Biochemist: The target is a response regulator from Oligoflexus, possibly just one domain of it.

Target sequence: MLNHPHKVVIVDDEEEVLEVIAEVVKRLFGDRVDVVAFSSSEETWEYVQHNEVRLVLSDLHLPRIHGLDLVRQIIGLNRGIQVVAITGDRSCSAAFECFMNGVHGYITKPATMQKIQDTVGQCLSHLDYWKRIIESMQEI

Starting nanobody, numbered sequentially: QVQLVESGGGLVQAGGSLRLSCAASGSSISDYNMGWYRQAPGKQRELVAAILRDDFLLYADSVKGRFTLSRDNAKNTVYLQMNSLKPEDTAVYYCNVLSRPRYWGQGTQVTVSS

Structural biologist: All structures and effects on binding here are computed estimates, not measurements.

Biochemist: The binder's Asn33, in CDR1, hydrogen-bonds to the backbone of target Ala111. Predicted gain, loss or no change from phenylalanine in its place?

Structural biologist: A large predicted loss, with no reliable binding pose. Phenylalanine's ring cannot make that hydrogen bond, which may be an important anchor.

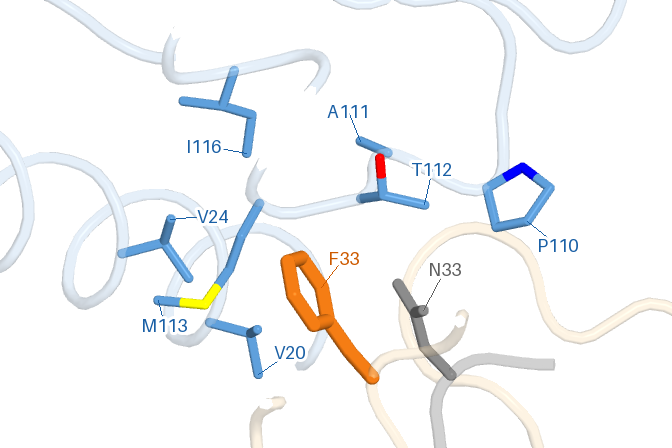
Phenylalanine in place of Asn33 near target Val20, Ala111 and Met113, with the old side chain gray, the new one orange and target residues blue. Each close-up shows one of several predicted models, with close polar atoms joined by dashes; some don't hold up in repeat predictions, and the text doesn't count them.

Biochemist: Take glycine in place of Asp55, which has no steady contact, and serine in place of Arg102, which salt-bridges to target Glu16. Is the target predicted to be held more firmly than by the parent sequence?

Structural biologist: No, much less firmly, and the model cannot place the nanobody with confidence. Losing the salt bridge may matter, but the two edits cannot be separated.

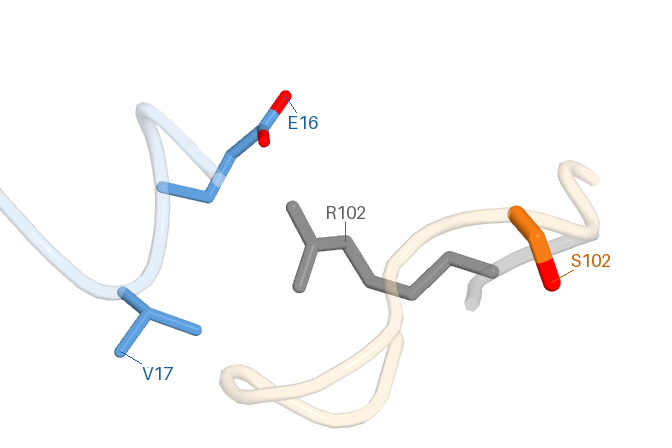
Serine in place of Arg102, overlaid on the parent's pose, with target Glu16 and Val17.

Biochemist: Explain whether predicted affinity rises or falls with serine in place of Asn33 and lysine in place of Arg102, the partners of target Ala111 and Glu16.

Structural biologist: It falls sharply, leaving no dependable pose. Serine stays polar and lysine positive, but their different reach may spoil either contact.

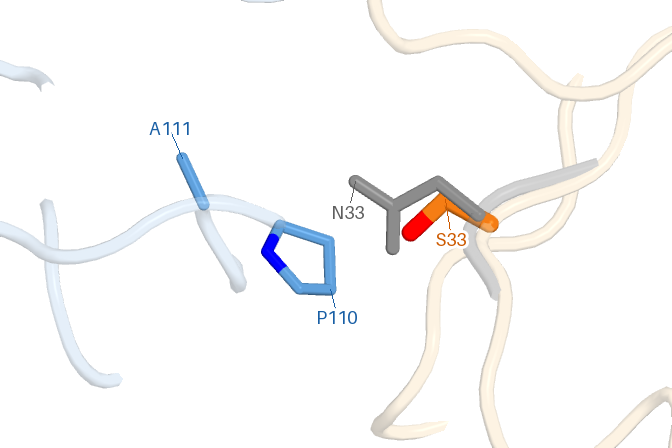
Serine in place of Asn33, overlaid on the parent's pose, with target Pro110 and Ala111.

Biochemist: In CDR2, Asp54 lies against target Thr112 and Met113 and hydrogen-bonds to the backbone of Met113 and Gln114. In CDR3, Arg100 grazes target Glu14. How would you label leucine in place of Asp54 with glutamine in place of Arg100?

Structural biologist: A large predicted loss, without a convincing pose. Leucine cannot accept those hydrogen bonds, though the Arg100 edit could also contribute.

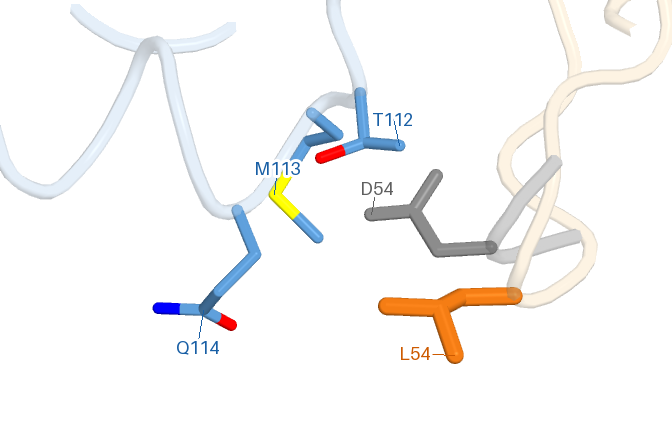
Leucine in place of Asp54, overlaid on the parent's pose, with target Thr112, Met113 and Gln114.

Biochemist: Gain, loss or no change from asparagine in place of that same Asp54, plus glycine in place of Ser99, which brushes target Glu14 and Val17?

Structural biologist: A large predicted loss, and the binding position is uncertain. Backbone NH groups at the start of a target helix may prefer a carboxylate to an amide. Alternatively, glycine may loosen CDR3.

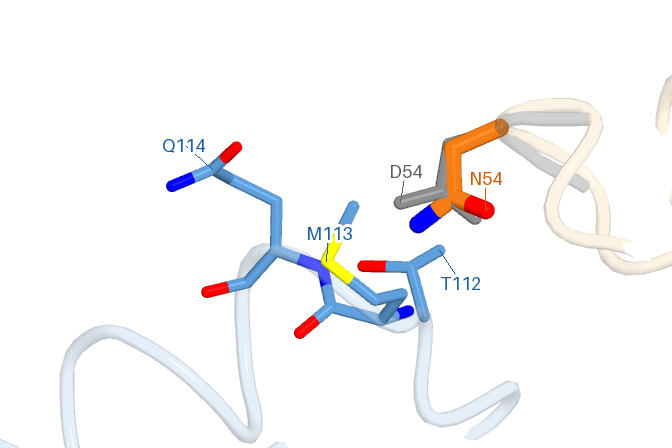
Asparagine in place of Asp54, overlaid on the parent's pose, with target Thr112, Met113 and Gln114.

Biochemist: I'm curious about glycine in place of Asp55 with leucine in place of Asn96. Neither original residue steadily touches the target. Does the modelled grip tighten?

Structural biologist: Yes, greatly, and this candidate becomes the parent sequence. Leu96 packs against target Glu16, while Gly55 makes no steady contact. The binder's Tyr37 gains a hydrogen bond to target Glu19, and its Leu47 and Leu98 reach target Val20 and Val17, respectively. Leucine plausibly seats that target helix better, although neither edit is tested alone.

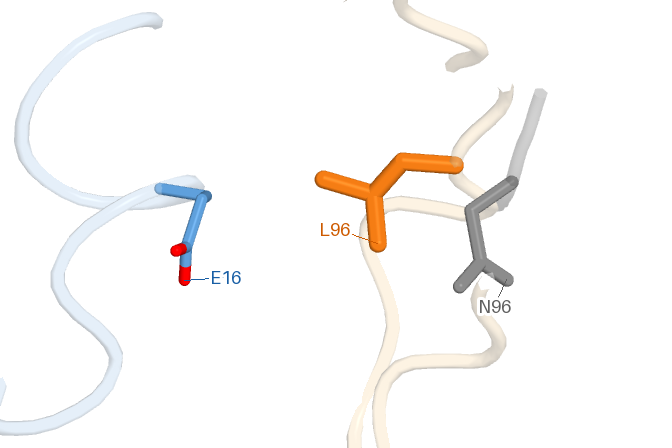
Leucine in place of Asn96, with target Glu16.

Biochemist: Does the candidate gain or lose affinity with tyrosine in place of Asp31, which skims target Pro110, and phenylalanine in place of Leu96, which rests on target Glu16?

Structural biologist: It is predicted to lose a great deal. Tyr31 still only skims Pro110, and Phe96 hardly meets Glu16. The binder's Arg45 and Leu57 gain polar contacts with target Glu16 and Arg27, but Arg100 loses a hydrogen bond to the backbone of target His61. The ring at 96 may fit poorly and shift the interface.

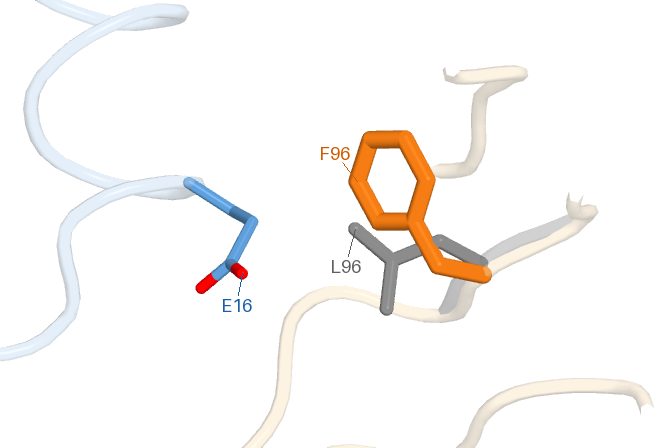
Phenylalanine in place of Leu96, with target Glu16.

Biochemist: In the current parent, Arg100 salt-bridges to target Asp13, Glu14 and Asp59 and bonds to the His61 backbone. Label tyrosine in place of Arg100, with leucine in place of the lightly touching Asp31: gain, loss or neutral?

Structural biologist: A large predicted loss, with no trustworthy pose. Tyrosine offers that acidic cluster no positive charge, which seems the likelier cause.

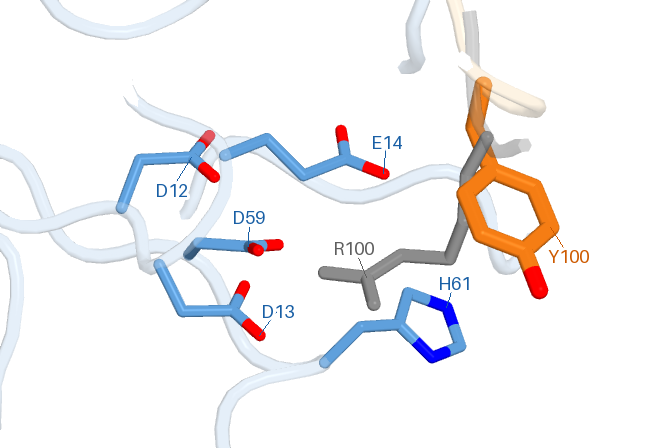
Tyrosine in place of Arg100, with target Asp12, Asp13, Glu14, Asp59 and His61.

Biochemist: Leu52 contacts target Thr112 and Met113, and Leu98 contacts target Glu16, Val17 and Val20. What change is expected from valine in place of Leu52 and lysine in place of Leu98?

Structural biologist: A large loss, and no pose is predicted with confidence. Valine may fall short of Met113, or lysine's charge may sit badly against the two target valines.

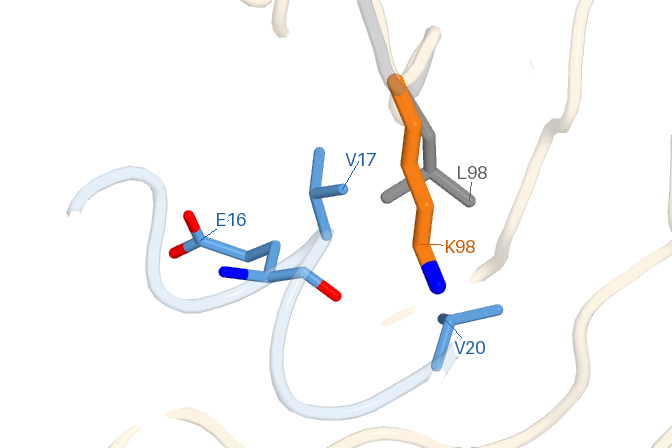
Lysine in place of Leu98, overlaid on the parent's pose, with target Glu16, Val17 and Val20.

Biochemist: Arg102 now packs against target Glu14 and Glu16, keeping its salt bridge to the latter. Would valine in place of Arg102 hold the target more firmly?

Structural biologist: Yes, more firmly by prediction, so this is the new parent sequence. Val102 touches Glu14. The binder's Arg100 adds a salt bridge to target Asp12 and packing on His61, and Ala50 meets target Val20, though Leu98 leaves Val17. The Glu16 bridge appears dispensable here, and a compact neighbor may let Arg100 settle deeper. Serine and lysine at 102 came with other edits in an earlier parent, so those losses need not contradict this.

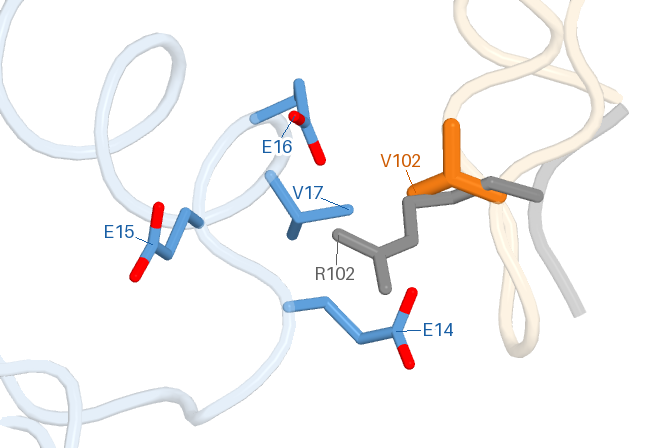
Valine in place of Arg102, with target Glu14, Glu15, Glu16 and Val17.

Biochemist: Explain what happens to affinity with isoleucine in place of Asn33, which still bonds to the backbone of target Ala111.

Structural biologist: Predicted affinity drops steeply. Ile33 packs on target Val20 and the binder's Leu52 reaches target Val24, but the hydrogen bond goes, as does Ala50's contact with Val20. Together with the phenylalanine and serine candidates, this suggests a need for asparagine's particular polar geometry.

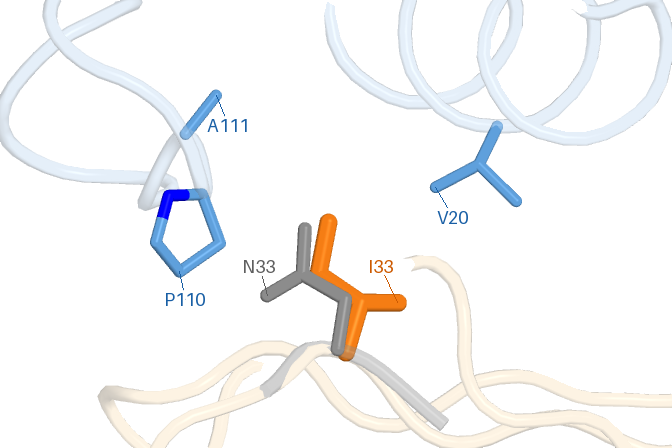
Isoleucine in place of Asn33, with target Val20, Pro110 and Ala111.

Biochemist: Leu58 lies along target Val20, Glu23 and Val24, while Pro101 just brushes target Glu14. Is phenylalanine in place of Leu58 with serine in place of Pro101 a gain, a loss or neutral?

Structural biologist: A large predicted loss, with the pose unresolved. The ring may crowd the target helix, or removing proline may relax the loop presenting Arg100.

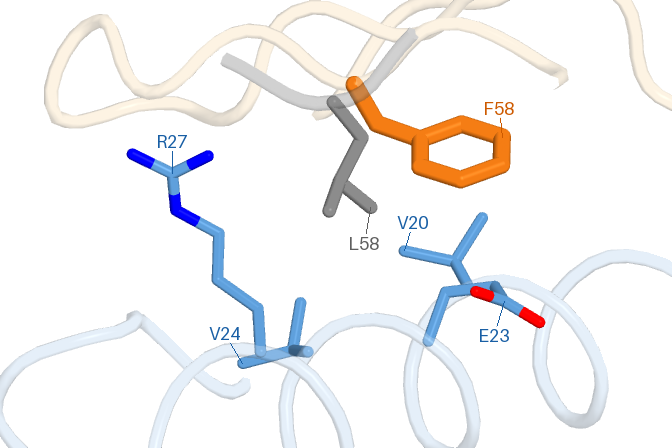
Phenylalanine in place of Leu58, with target Val20, Glu23, Val24 and Arg27.

Biochemist: Leu98 now packs on target Glu16 and Val20, and Ser99 grazes target Glu14 and Val17. Gain, loss or no change from isoleucine in place of Leu98 and threonine in place of Ser99?

Structural biologist: A large predicted loss. Ile98 trades Glu16 for Val17, Thr99 stays peripheral, and the binder's Leu47 and Ala50 both lose target Val20. Branching next to the backbone may nudge the target helix away, but these small contact changes hardly explain so large a drop.

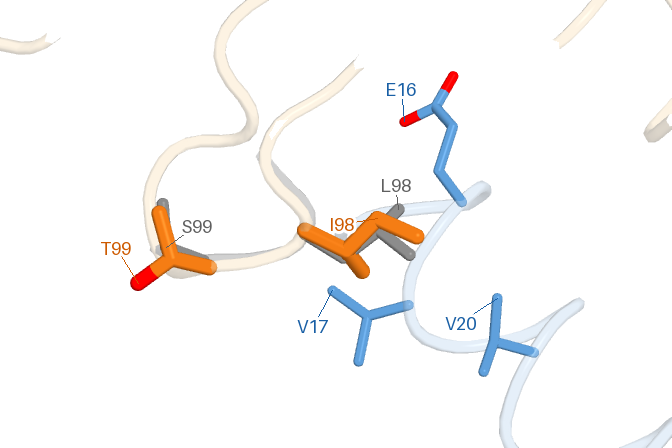
Isoleucine in place of Leu98 and threonine in place of Ser99, with target Glu16, Val17 and Val20.

Biochemist: Phe56 touches target Val24 and Met113. Does isoleucine in place of Phe56 leave the target more firmly bound?

Structural biologist: No, less firmly in the prediction, though the drop is more moderate. Ile56 keeps only Met113. The binder's Ala50 and Leu58 lose target Val20, and Asp54 no longer packs on Met113. The broad ring probably spans two hydrophobic spots that isoleucine cannot reach together.

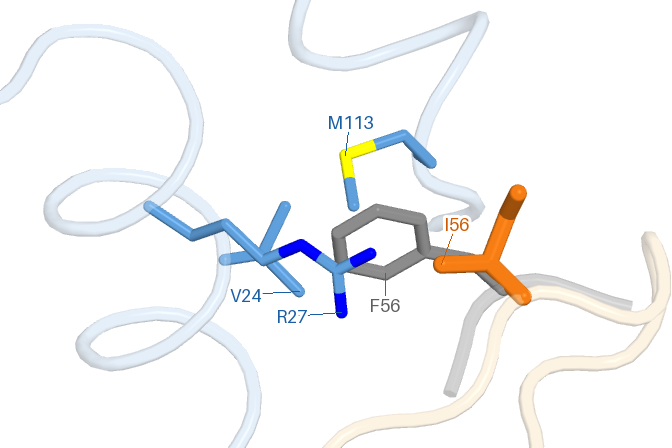
Isoleucine in place of Phe56, with target Val24, Arg27 and Met113.

Biochemist: Arg53 leans on target Pro110. Is affinity gained or lost with serine in place of Arg53?

Structural biologist: Neither; predicted affinity is about the same, and the parent sequence stays. Ser53 only grazes target Pro110 and Thr112, and the binder's Leu58 loses target Val20. Arginine's packing here apparently contributes little.

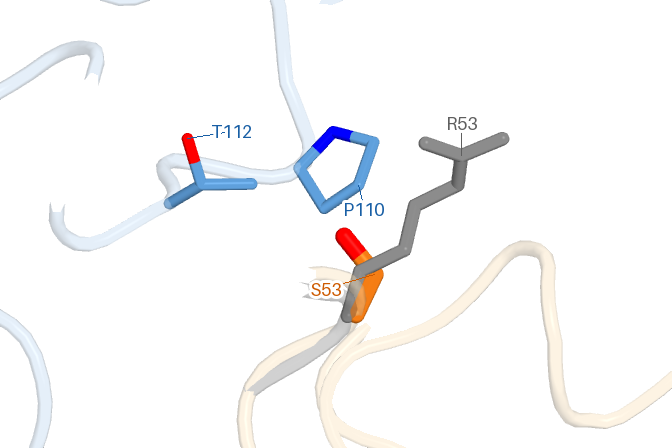
Serine in place of Arg53, with target Pro110 and Thr112.

Biochemist: Which candidate is best overall?

Structural biologist: The one with glycine in place of Asp55, leucine in place of Asn96 and valine in place of Arg102. It is predicted to bind far better than the start, with a confidently modelled interface.

Its sequence is: QVQLVESGGGLVQAGGSLRLSCAASGSSISDYNMGWYRQAPGKQRELVAAILRDGFLLYADSVKGRFTLSRDNAKNTVYLQMNSLKPEDTAVYYCLVLSRPVYWGQGTQVTVSS

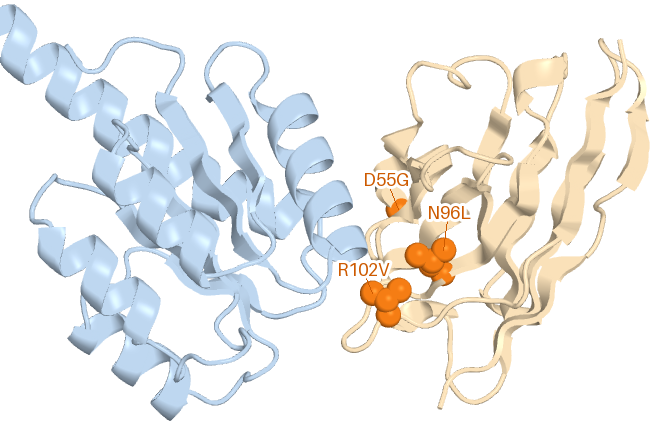
The whole final complex, with the target pale blue, the binder pale orange and side chains that differ from the start as orange spheres.

Biochemist: What does this target want from a binder?

Structural biologist: The predictions favor well-fitted, mostly hydrophobic packing along the target helix from Glu16 to Val24. The binder supplies leucines at 47, 58, 96 and 98, plus Tyr37, which also bonds to target Glu19. Phe56 bridges target Val24 and Met113, with Leu52 also against Met113.

They also favor three polar anchors: Asn33 for the backbone of target Ala111, Asp54 for that of Met113 and Gln114, and Arg100 for the acidic cluster of Asp12, Asp13 and Asp59. A compact valine suits binder position 102, while 53 tolerates serine.

They argue against hydrophobic replacements for Asn33 and against trading Phe56's ring for isoleucine. Less certainly, since those edits come in pairs, they discourage replacing Asp54 or Arg100, putting rings at 58 or 96, and adding charge or different branching at 98.